The target is bacterial methylglyoxal synthase.

Target sequence: MNIALVAHDNLKHDIIEWALFNKGTLQKHVIYATGTTGRLLQEKGFGVHCLKSGPLGGDQQIGAMIAEGKLDILFFFVDPMAQQPHEPDITALRRICDTYRIPIATNRQTADFIISSPLFEGYIHELPDWSKYQNRKL

Starting nanobody, numbered sequentially along the chain: DVQLQESGGGLVQAGGSLRLSCAASGSLSSFDNVGWWRQAPGKEREFVARILRDGSTLLADSVKGRFTISIDSAENTLALQMNRLKPEDTAVYYCFAWDRRDYWGQGTQVTVSS

The two are predicted to dock like this:
């Protein structure tokens, strides 16, 4: 599976701790992470592909991966008290996850349910058919 | 049902080189990712290197610049070239492949003497 790890600034250490705790399971998959989160995980021996930071387009890279069918699961630890410029990007990422039926966890508890699920190991992402929408008259 | 078989392990002096090979009963190009993991005595199995379906590679920081991973599609083999070996590289090395589930080889012992 292709799995992305993203966190708001105040939750970066939390998602790193979560990822290292689940290293045995996560390392079997292709892991992408944004900015500093990706570099910190690499320094701890985690096999991760680093994307750009959120301000430099990391969120857009993830959105493009979802739209191209190249992402299967998104772990995005959201700080509900954050007043960051990319709050609209979080909404946009959630919307495109729903458009392409990408499982998303926005907190550690949801992430724990997803990764411990019996469905996790054998998960096959099936893209929805949007051909009717794509062929609509404007 | 995929079978993976490692070869090329052995004893080598520090600074030396080894080439590990992994033969697969199924096409390696059909997997989402293929790679190498290792386990030292008393430690957890750790990531070493992988190749993705698009041909991009990733190596662990501890082996970067020393190890190279490649696929020979004609021979359907995964290789790990290990250069400038250190005693810390001593471990059992496992071939790994992922497609809906994990597939593991039996492992090959690499021992680096000082």
């Amino acid at each position: 599976m292709n799995i992305a790890l993203v966190a708001h600034d105040n939750l970066k250490h939390d998602i790193i701790e979560w990822a290292l705790f689940n290293k045995g399971t996560l390392q079997k998959h292709v892991i992408y992470a944004t900015g500093t989160t990706g570099r910190l995980l690499q320094e701890k021996g985690f096999g991760v592909h680093c994307l750009k930071s959120g301000p430099l387009g990391g969120d857009q890279q993830i959105g493009a991966m979802i739209a191209e069918g190249k992402l299967d699961i998104l772990f995005f630890f959201v700080d509900p008290m954050a007043q960051q410029p990319h709050e609209p990007d979080i909404t946009a990422l959630r919307r495109i996850c729903d458009t392409y039926r990408i499982p998303i966890a926005t907190n550690r508890q949801t992430a724990d349910f997803i990764i411990s699920s019996p469905l996790f190991e054998g998960y096959i992402h099936e893209l929805p058919d949007w051909s009717k929408y794509q062929n609509r008259k404007l | 049902d995929v079978q993976l078989q490692e070869s090329g392990g052995g004893l080598v002096q520090a600074g030396g080189s080894l080439r590990l090979s992994c033969a697969a009963s199924g096409s390696l190009s059909s997997f989402d990712n293929v790679g190498w993991w290792r386990q030292a005595p008393g430690k957890e199995r750790e990531f070493v290197a992988r190749i993705l379906r698009d041909g991009s590679t990733l190596l662990a920081d501890s082996v970067k610049g020393r190890f190279t991973i490649s696929i020979d599609s004609a021979e359907n083999t995964l290789a790990l070239q290990m250069n400038r070996l250190k005693p810390e590289d001593t471990a059992v090395y496992y071939c790994f492949a992922w497609d809906r589930r994990d597939y593991w080889g039996q492992g090959t012992q690499v021992t680096v003497s000082s």

All structures and binding outcomes here are computed predictions, not measurements.

What does L58W/R100N, in CDR2 and CDR3, do to the starting nanobody?

Result: The pair is predicted to impair binding. It puts a bulky indole at position 58 and removes a positive charge at 100. Neither the start nor the mutant can be placed reliably on the target, so contacts cannot explain the loss. The start remains the template, the design that receives the next mutations.

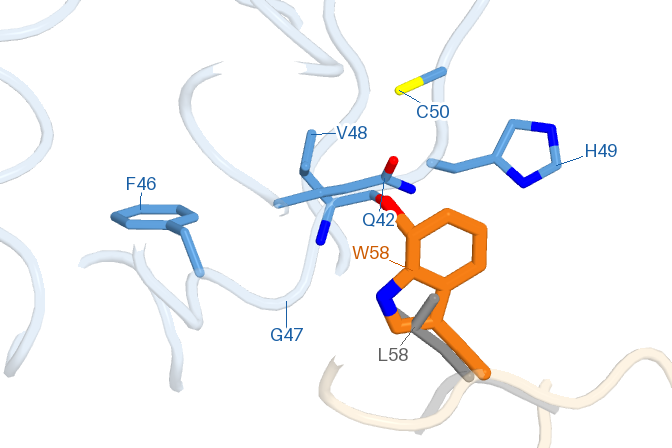
L58W near target Gly47, Val48 and His49, with the old side chain in gray, the new one in orange and target residues in blue. Throughout, dashed lines are the polar contacts of just the one model drawn; the text follows the consensus of the predictions, so the two can differ.

How does F96L, which trades a CDR3 aromatic ring for a branched chain, fare?

Result: The calculation disfavors it. Leucine keeps the position hydrophobic with less bulk, but without a dependable model of the complex the cause is unclear. The template keeps Phe96.

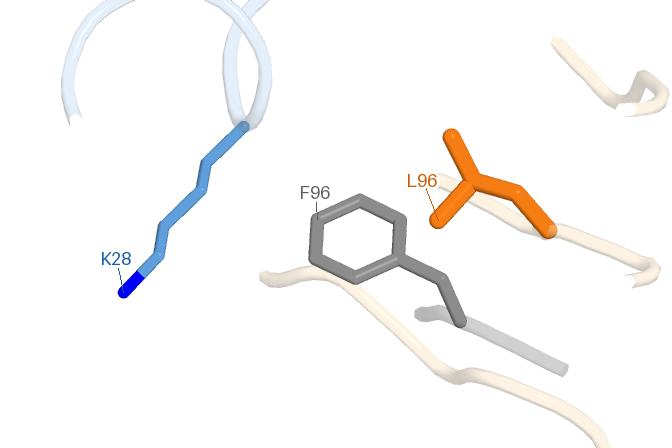
F96L beside target Lys28.

What happens when R50F puts an aromatic ring into CDR2?

Result: On this template, it is predicted to diminish binding. A flexible, charged side chain becomes rigid and nonpolar, but the binding geometry remains too uncertain to suggest a reason. Arg50 stays.

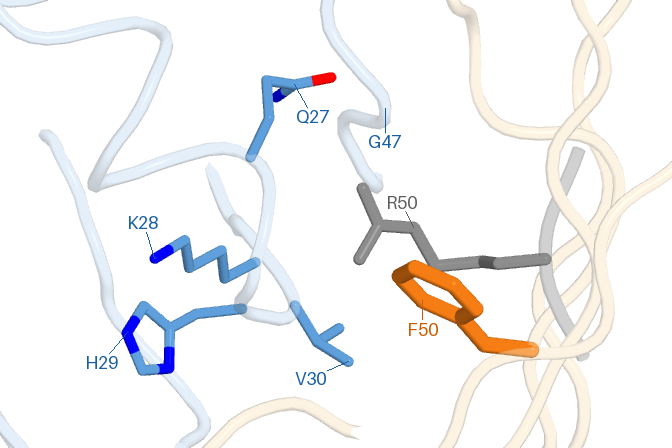
R50F near target Gln27, Lys28 and His29.

What about L58R, which adds a positive charge to CDR2?

Result: This mutant is disfavored by the calculation and set aside. Neither leucine nor arginine gives a trustworthy placement, so there are no contacts to compare.

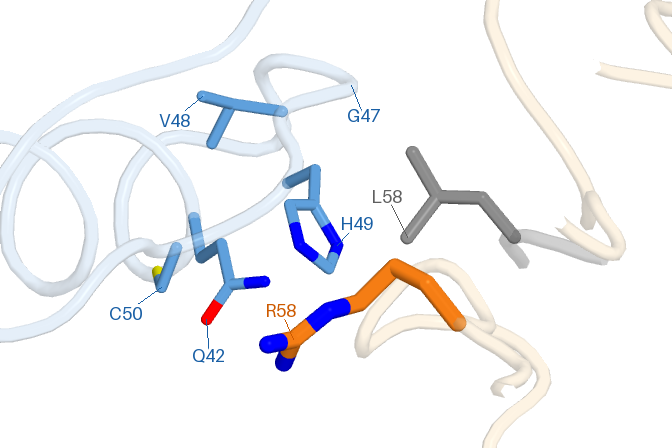
L58R near target Gln42, Val48 and His49.

How does the CDR1 pair N33H/V34T affect the design?

Result: It is predicted to improve binding and becomes the template. The nanobody now has a well-defined position on the target. Its His33 hydrogen-bonds to the backbone of target Lys28 and rests against His29 and Val30, where a loop leads into a strand. Binder Thr34 makes no consistent contact. That suggests histidine matters more, although this mutant cannot separate the two mutations.

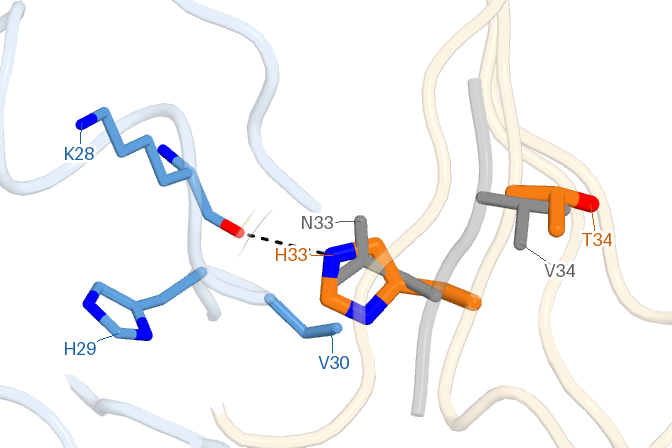
N33H/V34T with target Lys28, His29 and Val30.

What follows from changing CDR3 with W98F/R100W?

Result: The calculation strongly disfavors the pair, and it is dropped. In the template, Trp98 lies against target Lys28 and His29, and Arg100 against target Ile124. The mutant has no reliable placement. The smaller ring at 98 may lose packing, or the indole at 100 may fit poorly, but neither can be singled out.

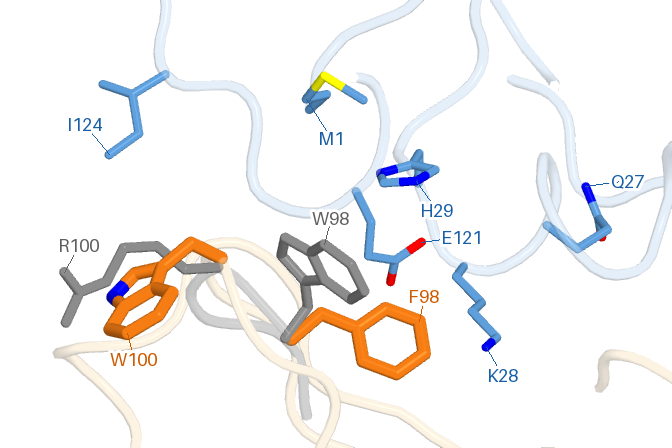
W98F/R100W overlaid on the template's pose, near target Lys28, His29 and Ile124.

What does R50F do with His33 and Thr34 in place?

Result: Here it is predicted to boost binding greatly, and it joins the template. Arg50 hydrogen-bonds to the backbone of target Gln27 and His29, whereas Phe50 lies against target Lys28, whose long hydrocarbon stem plausibly suits a ring. Other contacts appear too: binder Asp32 hydrogen-bonds to the backbone of target Met1, while framework residues Trp37 and Phe47 meet target Lys28 and Phe46, respectively. Since the same mutation is disfavored in the starting nanobody, its benefit seems to depend on the arrangement that N33H/V34T establishes.

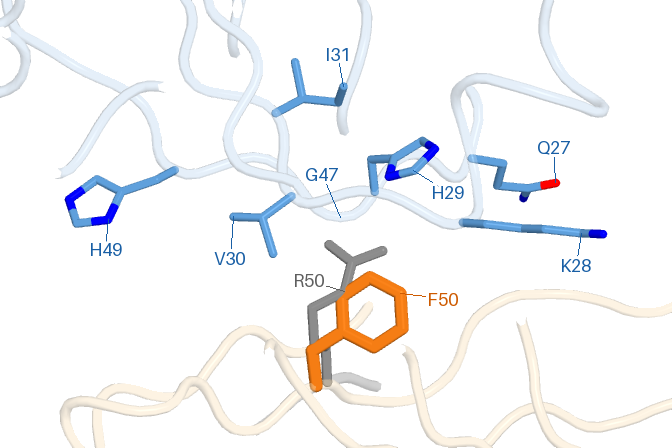
R50F among target Gln27, Lys28, His29 and Val30.

What if H33N restores the original residue while Thr34 stays?

Result: The reversion is predicted to impair binding severely. His33 hydrogen-bonds to the target's Lys28 backbone and touches its Val30, but with Asn33 the complex is no longer well defined. Asparagine can also form hydrogen bonds, so the ring's shape and reach probably matter. This isolates the value of His33, which is retained.

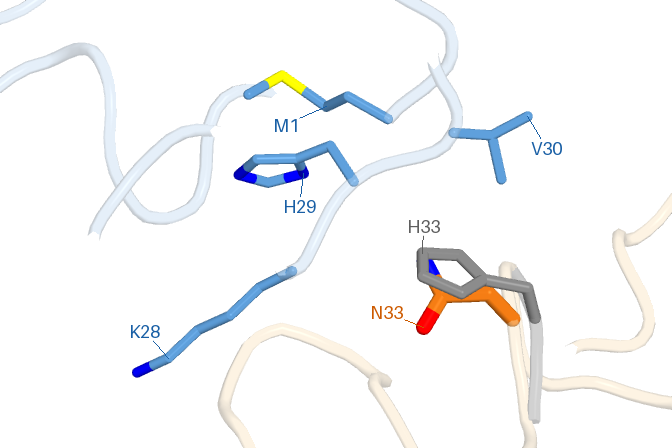
H33N superimposed on the template's pose, beside target Lys28, His29 and Val30.

How does D32V, a nonpolar swap in CDR1, turn out?

Result: It is heavily disfavored by the calculation, so Asp32 stays. Valine's side chain cannot reproduce aspartate's hydrogen bond to the backbone of target Met1, which may be why the mutant finds no convincing position.

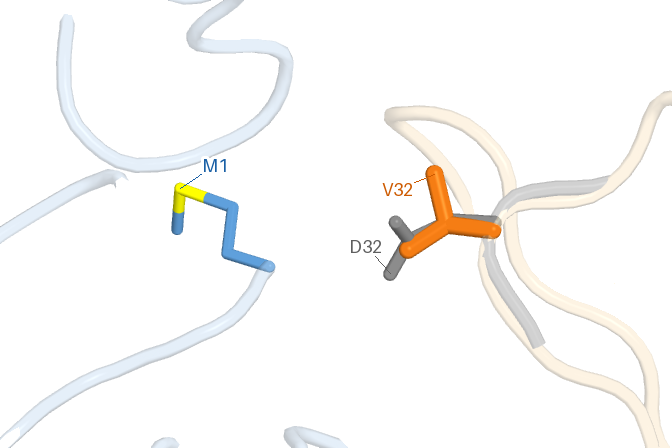
D32V laid onto the template's pose, next to target Met1.

What is the effect of L58H in CDR2?

Result: It is predicted to diminish binding sharply and is not kept. Leu58 covers target Gly47, Val48 and His49 at the start of a strand, while the histidine mutant cannot be placed with confidence. A flat, polar ring may be a poor substitute for aliphatic packing here.

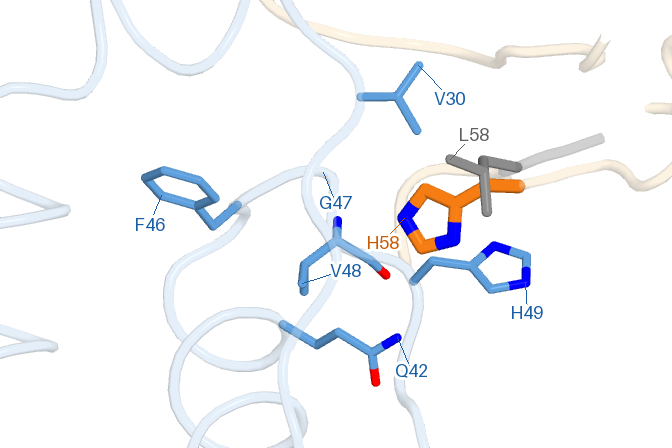
L58H near target Gly47, Val48 and His49.

What comes of L52Q, which puts an amide into CDR2?

Result: The calculation favors it, and Gln52 enters the template. Leu52 only rests on target Val30. Glutamine preserves that contact and adds hydrogen bonds to target Asn2 and His49, both in strands, and binder Leu58 now reaches Val30 as well. The gain likely reflects a side chain suited to a mixed surface, with a carbon stem for the valine and a polar tip for its neighbors.

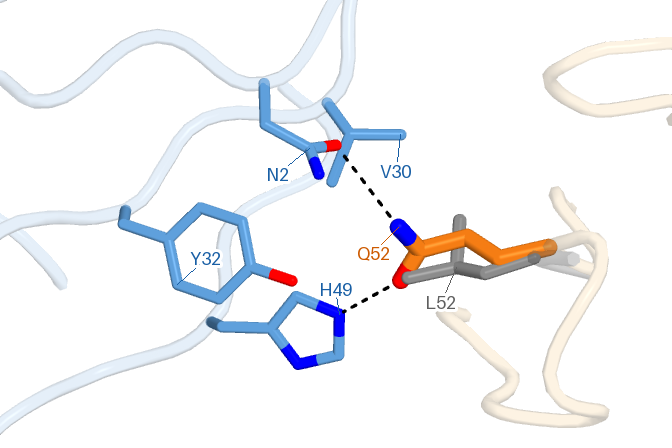
L52Q with target Asn2, Val30, Tyr32 and His49.

How does the design respond to a larger CDR1 ring, H33W?

Result: Tryptophan is predicted to impair binding greatly. His33's contacts with target Lys28 and Val30 give way to an uncertain placement. The indole may be too large to sit close to the target backbone, and given the asparagine result, the site appears selective for shape. The template is unchanged.

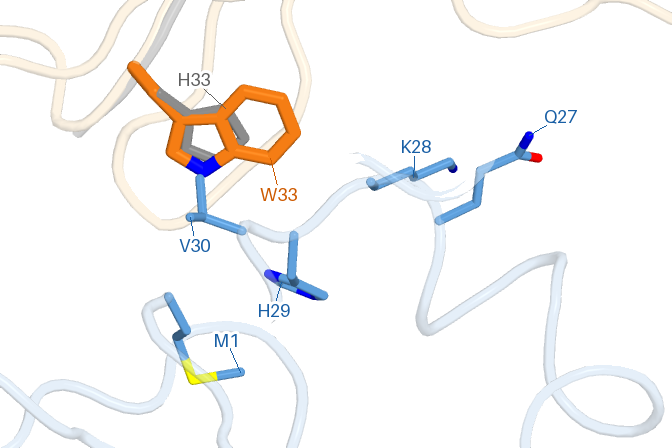
H33W overlaid on the template's pose, near target Lys28, His29 and Val30.

What does F96V do in CDR3?

Result: The calculation strongly disfavors it, and Phe96 remains. Phenylalanine presses against target Lys28, whereas the valine mutant lacks a dependable binding geometry. Valine is probably too short to help enclose the lysine. The earlier leucine result also fits a preference for the ring.

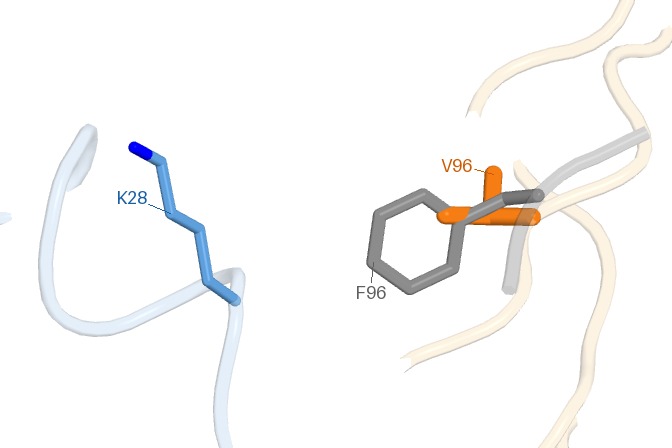
F96V next to target Lys28.

What happens when H33A/Q52S shortens side chains in CDR1 and CDR2?

Result: Together they are predicted to diminish binding steeply, and neither is kept. The mutant has no credible placement. Alanine lacks the ring that engages target Lys28 and Val30, and serine may be too short to bridge target Asn2 and His49. The other mutants at 33 suggest that losing histidine could be enough, but each mutation's share is unknown.

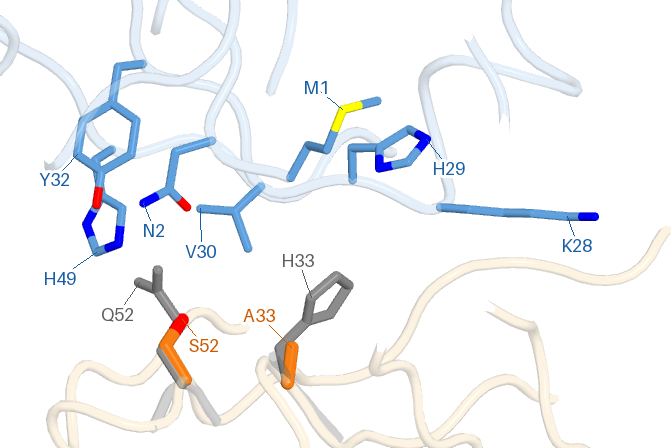
H33A/Q52S superimposed on the template's pose, with target Asn2, Lys28, Val30 and His49.

How does R100G in CDR3 compare with the template?

Result: It is strongly disfavored by the calculation and discarded. Arg100 makes a backbone-to-backbone hydrogen bond with target Gly122 and leans on target Ile124. Glycine keeps the bond but loses the packing. Binder Trp37 and Trp98 also lose touch with target Lys28, and Asp32 loses its bond to target Met1, although Trp98 gains a contact there. Arginine's side chain may therefore help position the wider interface.

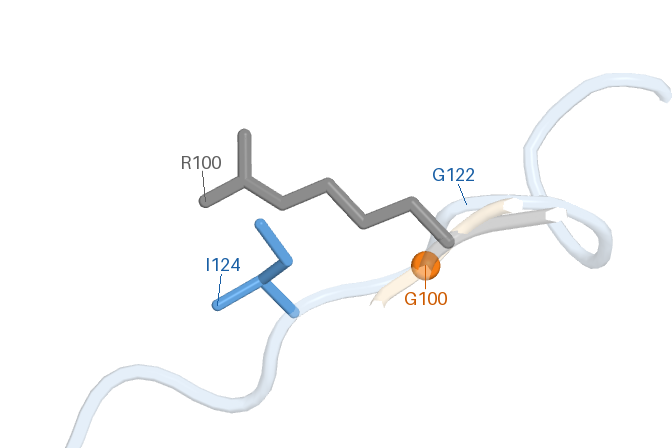
R100G beside target Gly122 and Ile124.

What about L58I, which moves the branch point of a CDR2 side chain?

Result: Predicted binding is essentially unchanged, so the template keeps Leu58. Isoleucine touches the same target residues, Val30, Gly47, Val48 and His49, and binder Phe50 picks up a contact with Gly47. This patch seems to accept either aliphatic shape.

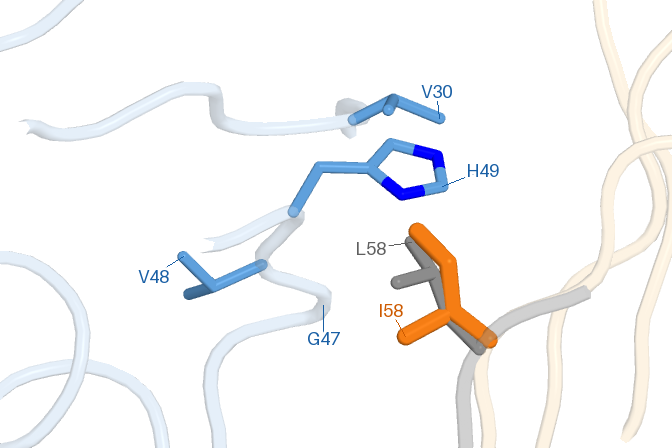
L58I with target Val30, Gly47, Val48 and His49.

What does R100V, a short hydrophobic replacement in CDR3, bring?

Result: It is predicted to impair binding severely, and Arg100 stays. Valine still touches target Ile124 but loses the backbone bond to target Gly122. Binder Gln52 gains a hydrogen bond to target Tyr32, yet binder Asp32, Leu58 and Trp98 lose their respective contacts with target Met1, Val30 and Lys28. Glycine and valine each preserve only part of arginine's role, suggesting that the bond and the packing are needed together.

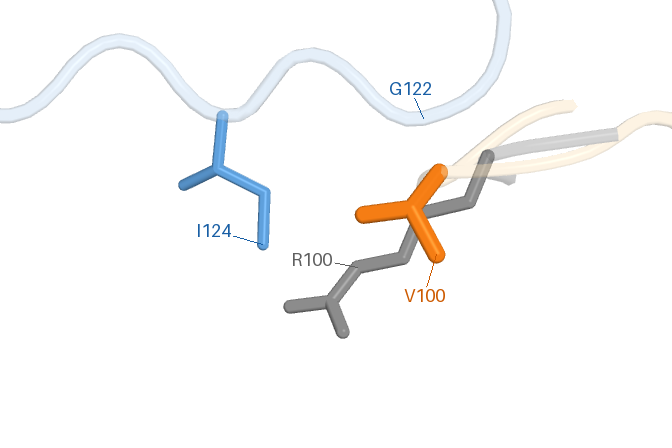
R100V beside target Gly122 and Ile124.

Which design comes out best overall?

The nanobody carrying N33H/V34T/R50F/L52Q is predicted to bind far better than the start, with a confidently modeled interface.

Its sequence: DVQLQESGGGLVQAGGSLRLSCAASGSLSSFDHTGWWRQAPGKEREFVAFIQRDGSTLLADSVKGRFTISIDSAENTLALQMNRLKPEDTAVYYCFAWDRRDYWGQGTQVTVSS

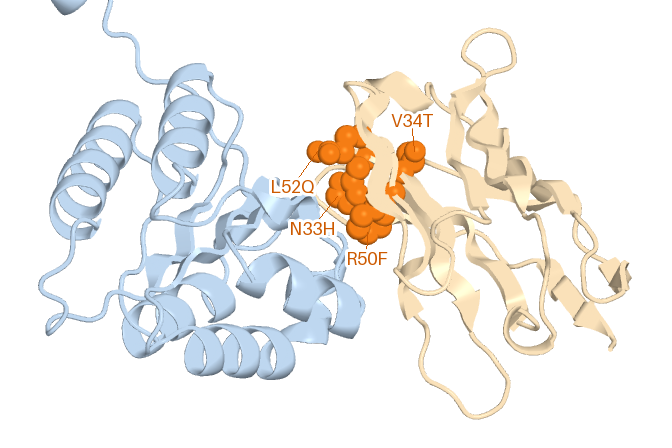
The final complex, with the target in pale blue, the binder in pale orange and side chains that differ from the start as orange spheres.

What does this target want from a binder?

The predictions favor surrounding target Lys28. Binder Trp37, Phe50, Phe96 and Trp98 supply aromatic packing, Asp102 forms a salt bridge with it, and His33 hydrogen-bonds to its backbone. Histidine is preferred to both asparagine and tryptophan at 33, and Phe50 is favored only after N33H/V34T.

Along the neighboring target strands, the calculation prefers a polar tip at binder position 52, where glutamine reaches target Asn2 and His49, and an aliphatic leucine or isoleucine at 58. It also favors binder Asp32 as a partner for the target's Met1 backbone, and the long Arg100 against the target loop bearing Gly122 and Ile124.

The predictions argue against replacing His33, shrinking Phe96, putting valine at 32, shortening Arg100 to glycine or valine, or placing a polar or charged side chain at 58.